# Side-chain replacements in a minibinder against SsrA-binding protein

The target is SsrA-binding protein from the bacterial candidate phyla, a partner of tmRNA in the rescue of stalled ribosomes.

Target sequence: MAKKSIIIGVRFECMPTLADNRRSLRDFQVIDEIEAGLVLAGHEVKSVRDGQMKLTGSYVTIASGEARLINAHIPAYPKAGKLKDFDPKRTRKILVHKREIAKLAGKMKVKGLTLVPISVYTKGSMIKLKFGLARGRKEYEKKEQKKQRDIARDVQRDLRE

Starting minibinder, 74 residues: SEIARFVERYARGEVSVDETIAFLERFYEKKRDPKLRALVLELIQELKADPNMDPDEVEFNLRFILEFYKFIEQ

A model of the two together, with the target as the first chain:
Amino acid sequence: MAKKSIIIGVRFECMPTLADNRRSLRDFQVIDEIEAGLVLAGHEVKSVRDGQMKLTGSYVTIASGEARLINAHIPAYPKAGKLKDFDPKRTRKILVHKREIAKLAGKMKVKGLTLVPISVYTKGSMIKLKFGLARGRKEYEKKEQKKQRDIARDVQRDLRE
Amino acid sequence: SEIARFVERYARGEVSVDETIAFLERFYEKKRDPKLRALVLELIQELKADPNMDPDEVEFNLRFILEFYKFIEQ
């Protein structure tokens, strides 16, 4: 008897996470998530599939109708030949649906919003980037913490009188 | 390039699903890059399995193939 779960498991294994940036996103509130295609050189694909891509400090920009991943690190693959002008942090094109590009361009006019990479994973032979529209969480949380600290200090001052 | 012109025609609604499959099959046979071939073959298989695939998803896949092709041709 063929196991139906094995077939289903193979389909779910077509979405393994290859890089994860969620730890770096603790300071952000993610408002919306967008899926993009990540366009890579063949040697970069090998490094990414080996789990060597690092998203720390990276961000997404949209300019002139194009989306790009900035400052993401992909090291040279060990068996790659000599690569002319290798840059592990080169700017990389990402492909976003036309409908999403227009929405993001409008939303990025709002102050305090940024585009942050969330994860990289596979979908078939395509490498995908999930990124988010986000705002800084620390500024909101700092204001709330300050408010609570001011209240506590006022109470302590009153008790000393 | 031939794929760039095809993507424009697709975006304008000028080609059928059958014409898209036929183009992709010819493109697959002409190209040698294993990753490009895998991308093209996967789209062919998706279109054959679901001829009513969302046209926006088909266009996205075609544009991804185009961008990857442009990248490896430089």

The site on the target centers on a largely nonpolar surface formed by Gly37, Leu38, Val39, Leu95 and Met126. Around it lie a loop carrying Leu40 and Ala41, another carrying Gly124 and Ser125, and the basic residues Arg90, Lys93, Lys98 and Arg99. The binder meets this site with helices 3 and 4.

All structures and outcomes here are computed from models of the interface, not measured. Each round makes one or more replacements in the binder and compares the result with the baseline, the best design up to that point.

## Round 1: Phe68Met

What happens when methionine replaces this phenylalanine on helix 4?

Prediction: The modelled interface improves. Phe68 only grazes target Val39 and Leu40, whereas Met68 settles against Val39. A flexible chain probably follows this loop more easily than a rigid ring does. Met68 joins the baseline.

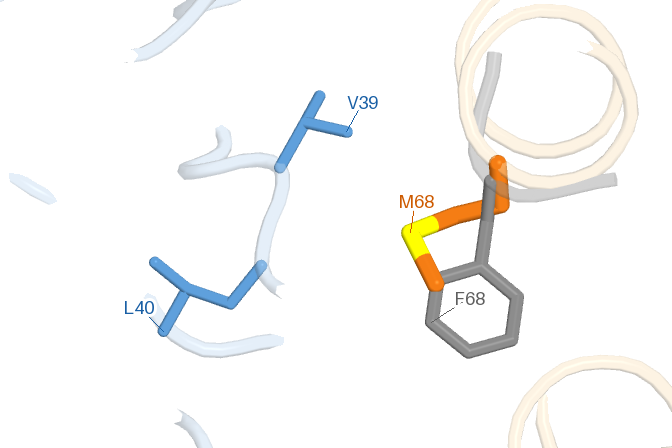
Phe68Met beside target Val39 and Leu40, with the old side chain gray, the new one orange and target residues blue. Here and below, any dashes link polar atoms that lie close in one sampled model; the description keeps to bonds found in a majority of the models.

## Round 2: Phe64Leu

How does leucine compare with phenylalanine in the middle of helix 4?

Prediction: Predicted affinity is far lower. Phe64 spans target Gly37, Leu38, Val39, Leu95 and Met126, and with leucine the binder cannot be placed reliably. The shorter, branched side chain may be unable to reach across this central surface.

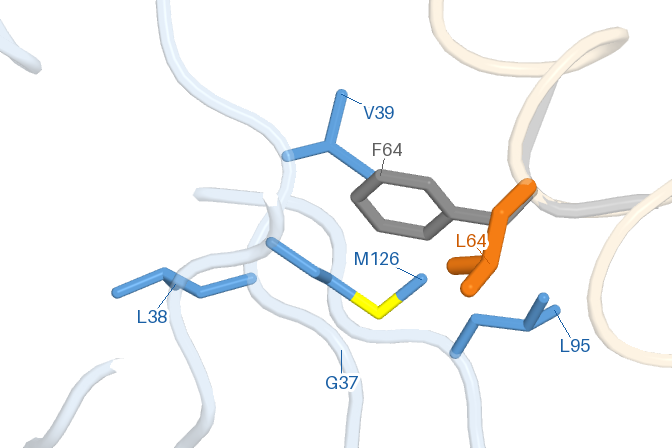
Phe64Leu, laid onto the baseline's pose, with target Gly37, Leu38, Val39, Leu95 and Met126.

## Round 3: Ile72Asn

What does a polar side chain do near the end of helix 4?

Prediction: It is predicted to boost binding. Ile72 has no stable partner, while Asn72 hydrogen-bonds to the target backbone at Leu40 and Gly42 and rests on Ala41. Elsewhere, binder Lys35 meets target Val45, leaves the like-charged Arg49 and loses a backbone hydrogen bond to Ser125. The gain could reflect the new contacts or simply the removal of a bulky, unused nonpolar group. Asn72 is carried forward.

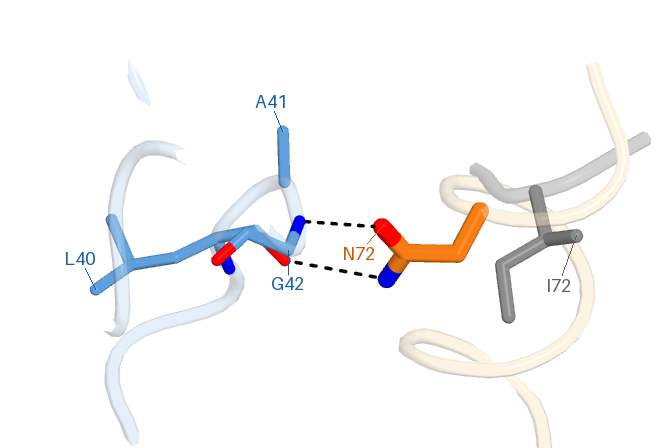
Ile72Asn with target Leu40, Ala41 and Gly42.

## Round 4: Lys35Asn + Phe71Leu

What follows from removing a charge on helix 3 and a ring on helix 4?

Prediction: The pair is favored by the calculation. Asn35 touches target Val45, as the lysine does. Leu71 keeps the ring's contacts with target Leu40 and Ala41 but trades Arg90 for Val39. Leucine may fit this nonpolar loop better, and less positive charge may suit a basic target, but the two effects cannot be separated. Both replacements enter the baseline.

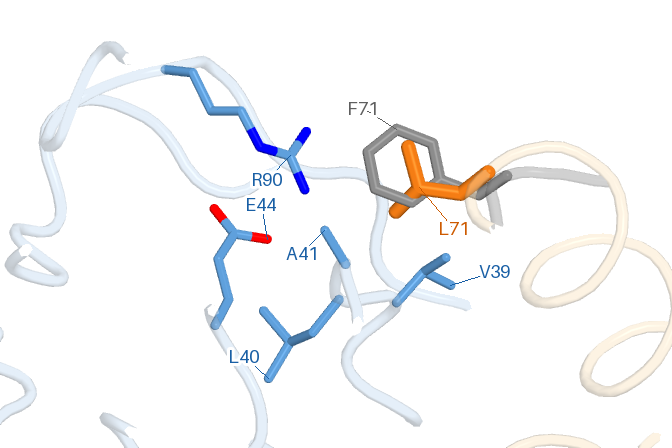
Phe71Leu with target Val39, Leu40, Ala41, Glu44 and Arg90.

## Round 5: Leu39Asn + Phe64Lys

How does the design fare with an amide on helix 3 and a positive charge on helix 4?

Prediction: There is a large predicted loss. In the baseline, Leu39 lies against target Ser125 and Met126, and Phe64 covers the nonpolar center. The variant has no dependable binding arrangement. Burying polar groups here is probably costly, though neither replacement can be blamed alone.

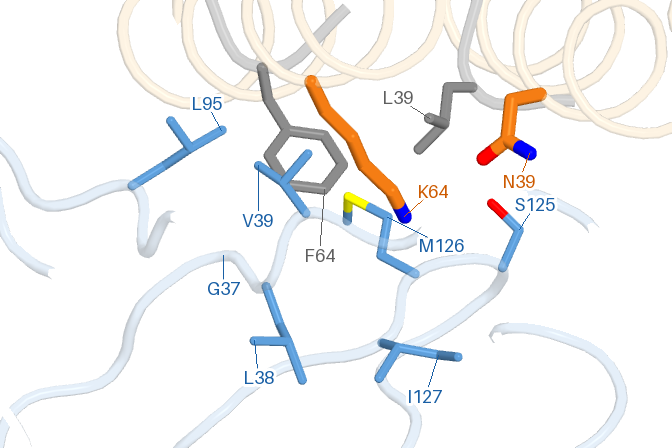
Leu39Asn + Phe64Lys with target residues including Val39, Leu95, Ser125 and Met126.

## Round 6: Tyr10Phe

Does removing a hydroxyl group from helix 1 matter?

Prediction: Predicted affinity is about the same. Neither side chain has a steady contact with the target, which probably explains the indifference. Binder Glu57 stops packing against target His97, at no evident cost. The baseline keeps Tyr10.

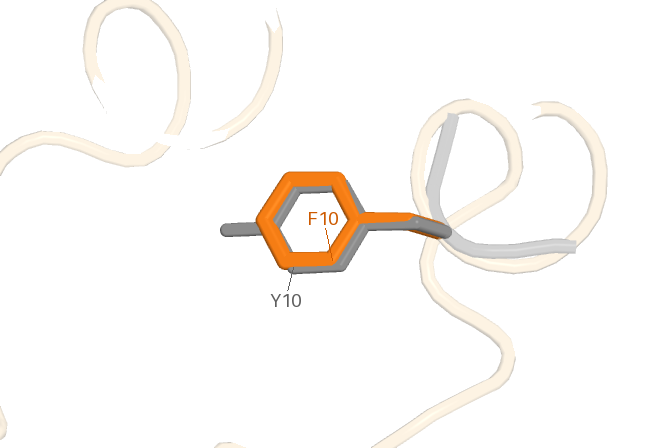
Tyr10Phe, with no target residue close enough to be drawn.

## Round 7: Leu39Ala + Asn61Ser

What is the effect of shortening one side chain on each interface helix?

Prediction: The modelled interface deteriorates. Ala39 loses leucine's contact with target Met126 and scarcely reaches Ser125, while Ser61, like Asn61, only brushes Met126. Binder Glu57, Phe60 and Met68 also lose some packing, although Glu67 gains target Leu95. Lost bulk at position 39 is a plausible cause, but this pair does not isolate it.

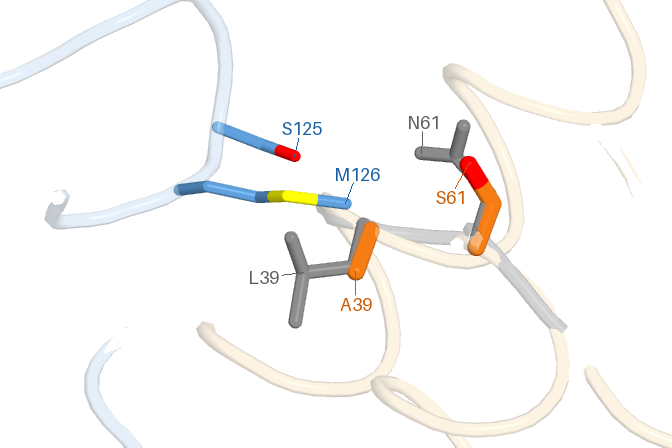
Leu39Ala + Asn61Ser with target Ser125 and Met126.

## Round 8: Glu67Tyr

What happens when an aromatic ring takes the place of this helix 4 acid?

Prediction: It is strongly disfavored by the calculation. Glu67 lies along target Val39 and Lys93 and forms a salt bridge with the lysine. With tyrosine, no trustworthy pose emerges. The missing charge pair, the added bulk or both may be responsible.

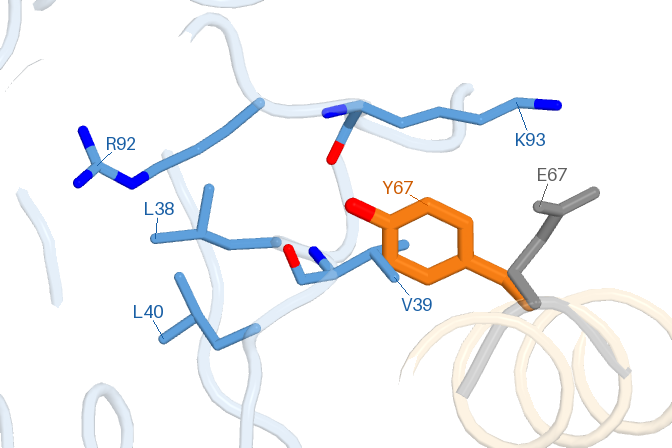
Glu67Tyr, laid onto the baseline's pose, with target Leu38, Val39, Leu40, Arg92 and Lys93.

## Round 9: Asn72Gly

How does the end of helix 4 respond to losing this side chain entirely?

Prediction: Modelled binding hardly changes. Glycine gives up the hydrogen bonds to the backbone of target Leu40 and Gly42, along with the Ala41 contact. This suggests that the gain in round 3 owes more to removing isoleucine than to those bonds. Asn72 stays.

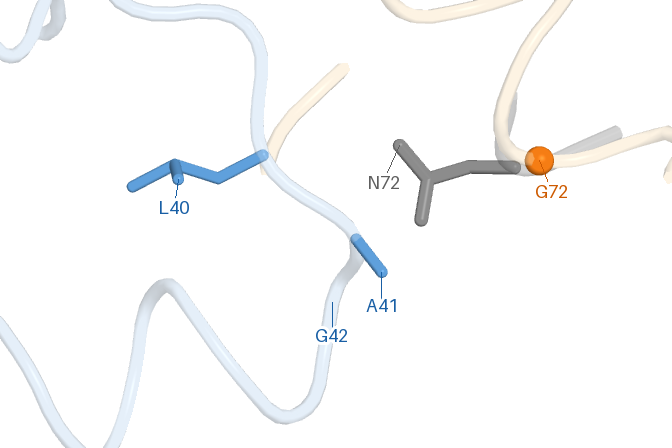
Asn72Gly with target Leu40, Ala41 and Gly42.

## Round 10: Arg63Tyr

What comes of exchanging this helix 4 arginine for tyrosine?

Prediction: The calculation has no clear preference. Arg63 sits near the like charge of target Lys98. Tyrosine ends that pairing but only skims target Leu95, so the repulsion may be mild and the ring seems to add little. The baseline is unchanged.

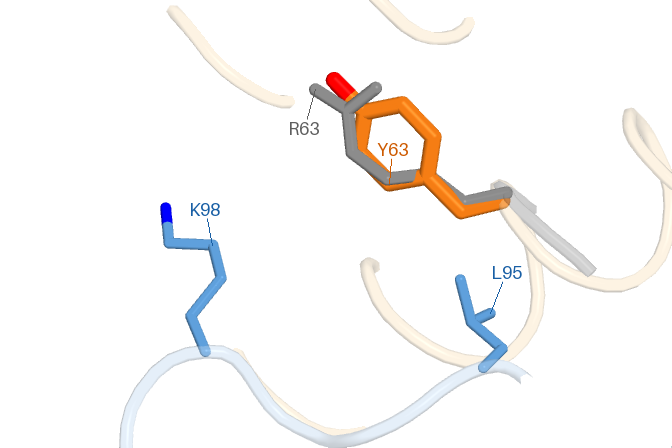
Arg63Tyr with target Leu95 and Lys98.

## Round 11: Asp18Ser + Phe60Leu

How do serine on helix 2 and leucine on helix 4 perform together?

Prediction: They are predicted to diminish binding. Position 18 has no lasting target contact in either form. Phe60 covers target Leu95, Val96, His97 and Met126, of which leucine keeps Leu95 and His97, and binder Glu67 picks up Leu95. The reduced coverage is the likelier cause, though an indirect effect of Ser18 remains possible.

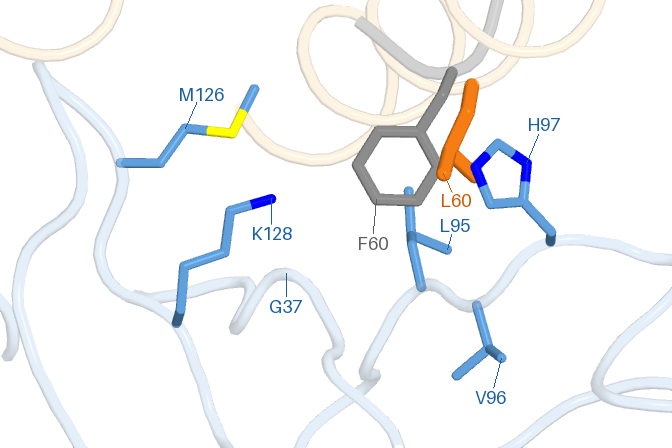
Phe60Leu with target residues including Leu95, Val96, His97 and Met126.

## Round 12: Leu39Ser

What does serine do in place of this helix 3 leucine?

Prediction: Predicted affinity is lower. Ser39 forms a hydrogen bond to target Ser125 but surrenders leucine's packing against Ser125 and Met126, and binder Glu57 loses its packing against target His97. The new bond apparently cannot repay the lost nonpolar contact.

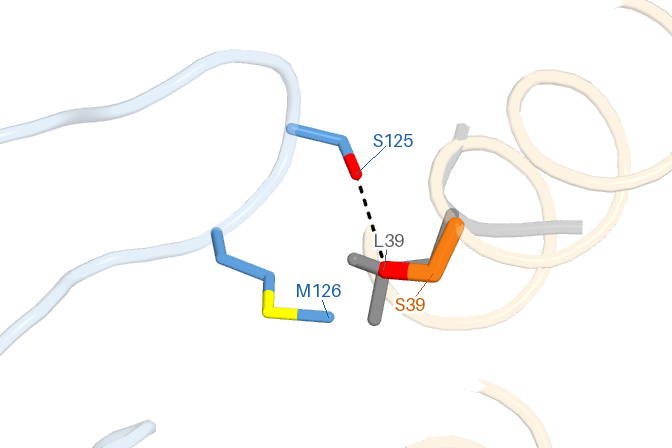
Leu39Ser with target Ser125 and Met126.

## Round 13: Glu59Gln

What if this helix 4 acid becomes a neutral amide?

Prediction: There is no clear predicted gain or loss. The salt bridge to target Lys98 fades to a slight touch. Meanwhile binder Arg63 packs against target Leu95 and Lys98 and hydrogen-bonds to the Val96 backbone, which may compensate. Glu59 is retained.

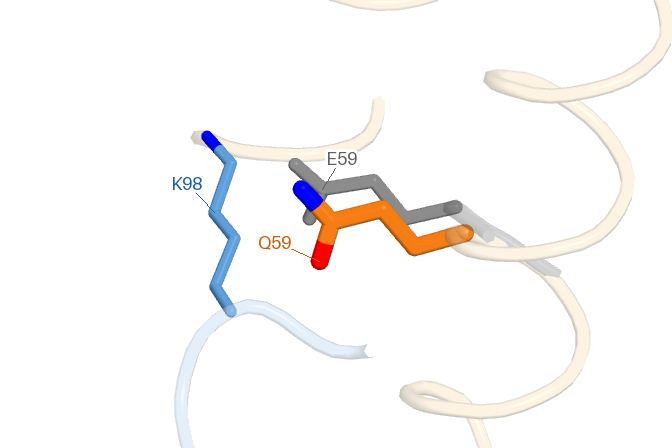
Glu59Gln with target Lys98.

## Round 14: Glu42Leu

How does a nonpolar side chain compare with glutamate on helix 3?

Prediction: The modelled interface deteriorates sharply. Glu42 rests on target Gly124 and Ser125 and hydrogen-bonds to both the backbone and side chain of the serine. Leucine keeps only the Gly124 contact. The backbone of binder Ala38 gains a bond to Ser125, but this seems a poor substitute for the carboxylate's hold on the loop.

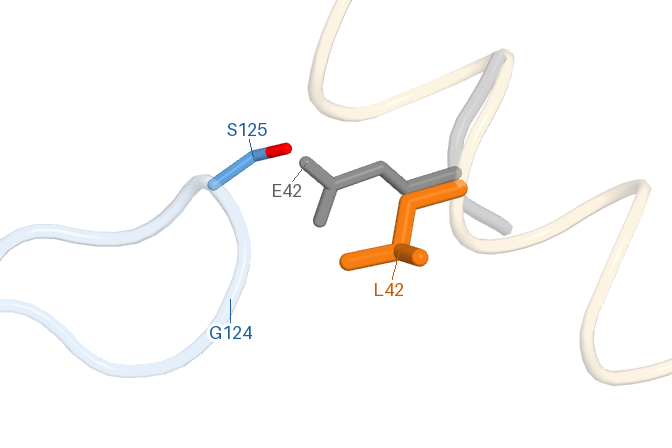
Glu42Leu with target Gly124 and Ser125.

## Round 15: Phe64Met

What results from placing methionine in the middle of helix 4?

Prediction: Computed affinity holds about level. Met64 reaches target Gly37, Val39, Leu95 and Met126, missing only Leu38, and binder Arg63 adds a contact with Leu95. Set beside round 2, this suggests that nonpolar reach matters more here than aromaticity. Phe64 remains in the baseline.

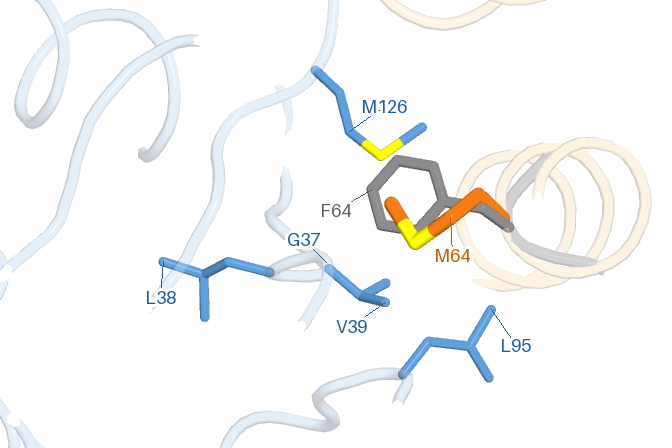
Phe64Met with target Gly37, Leu38, Val39, Leu95 and Met126.

## Round 16: Asn61Val

Does a small nonpolar residue at this helix 4 position make a difference?

Prediction: The calculation rates the two about equally. Asn61 barely meets target Met126, while valine lies against target Ile7 and binder Glu57 loses packing with target His97. The position appears peripheral, and valine is not adopted.

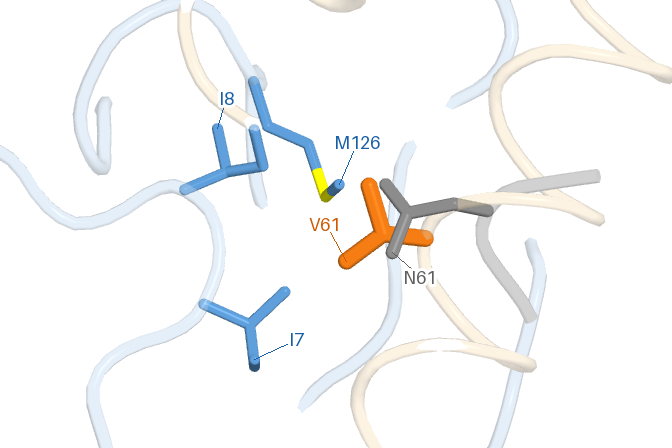
Asn61Val with target Ile7, Ile8 and Met126.

## Round 17: Leu39Lys + Arg63Glu

What follows from adding a charge on helix 3 and reversing one on helix 4?

Prediction: The result is a predicted loss. Glu63 turns the like-charge pairing with target Lys98 into a salt bridge, but Lys39 keeps only Met126 of leucine's target partners. Binder Glu42 also loses target Gly124, and binder Met68 loses target Val39. Disruption around position 39 may outweigh the new bridge, although neither replacement is tested alone.

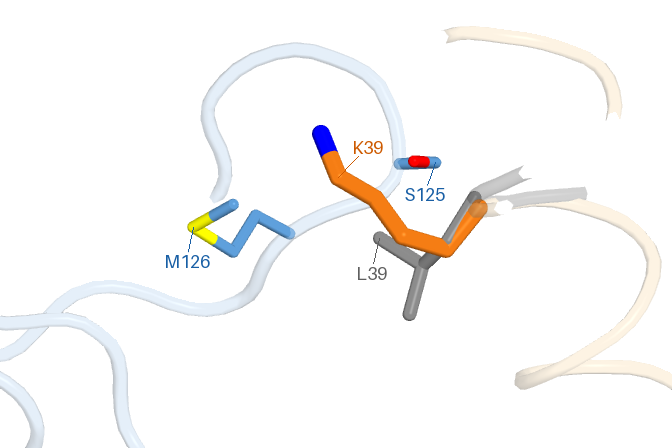
Leu39Lys with target Ser125 and Met126.

## Round 18: Phe60Trp

How does a larger ring fare at this position on helix 4?

Prediction: Expected binding is essentially unchanged. Tryptophan keeps target Leu95, His97 and Met126, exchanges Val96 for Gly37 and hydrogen-bonds to the Leu95 backbone. The surface seems to have room for the larger ring without rewarding it. The baseline keeps Phe60.

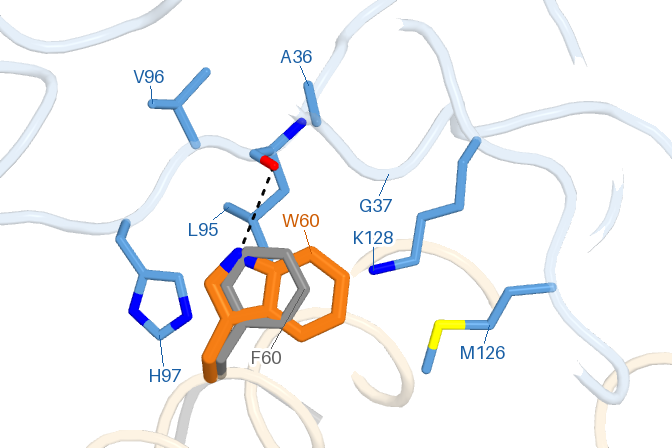
Phe60Trp with target residues including Gly37, Leu95, Val96, His97 and Met126.

## Round 19: Glu59Asp + Phe60Met

What do a shorter acid and a neighboring methionine do on helix 4?

Prediction: The pair is disfavored by the calculation. Asp59 loses the salt bridge to target Lys98, and Met60 keeps target Leu95, Val96 and His97 but not Met126. Binder Glu57 loses its bridge to target Arg99, while binder Asn61 and Glu67 gain target Met126 and Leu95, respectively. Weaker charge pairing, the missing ring or both could account for the result.

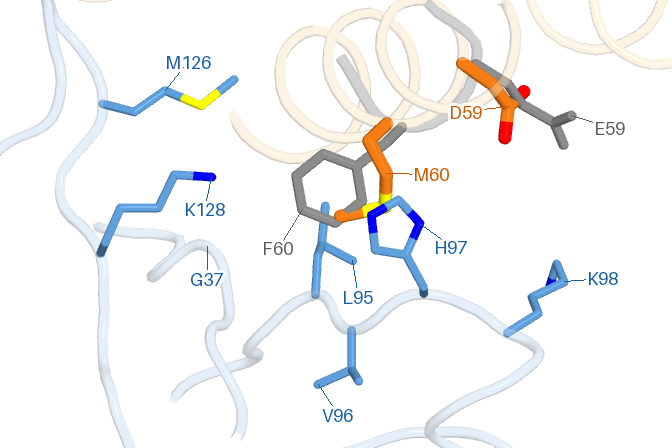
Glu59Asp + Phe60Met with target residues including Leu95, Val96, His97, Lys98 and Met126.

## The final design

The best design in the series is the baseline from round 4, carrying Lys35Asn + Phe68Met + Phe71Leu + Ile72Asn. Its predicted affinity is far higher than that of the start, and its interface is modelled with confidence.

Final sequence: SEIARFVERYARGEVSVDETIAFLERFYEKKRDPNLRALVLELIQELKADPNMDPDEVEFNLRFILEMYKLNEQ

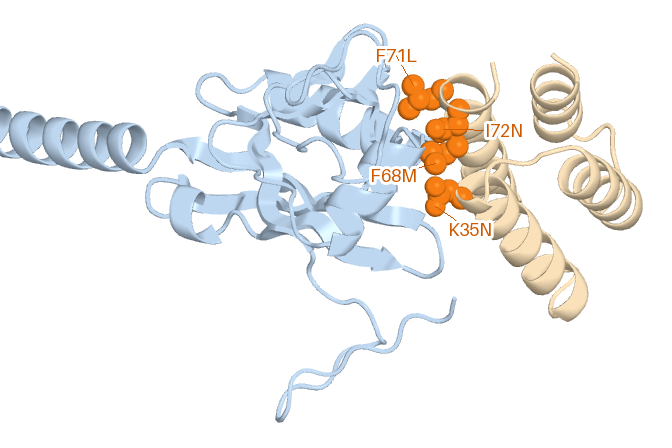
The whole final complex, with the target pale blue, the binder pale orange and the side chains that differ from the start as orange spheres.

## What this target wants from a binder

At the center, the predictions favor large nonpolar side chains on helix 4. Binder position 64 takes phenylalanine or methionine to span the target from Gly37 and Val39 to Leu95 and Met126. Position 60 takes phenylalanine or tryptophan; leucine and methionine there appear only in disfavored pairs.

On helix 3, the calculation prefers Leu39 against target Ser125 and Met126, with Glu42 hydrogen-bonding to Ser125. On helix 4, it favors keeping Glu67 paired with target Lys93. Toward the end of that helix, Met68 suits the target's Val39 to Ala41 loop, Leu71 is favored together with Asn35, and position 72 accepts asparagine or glycine. Binder positions 10, 59, 61 and 63 each tolerate the single replacement tried.

The predictions argue against leucine at 64, serine at 39, leucine at 42 and tyrosine at 67. Paired replacements also caution against a charge at 64 and other small or polar residues at 39. In these models, an extra hydrogen bond or salt bridge does not make up for lost packing.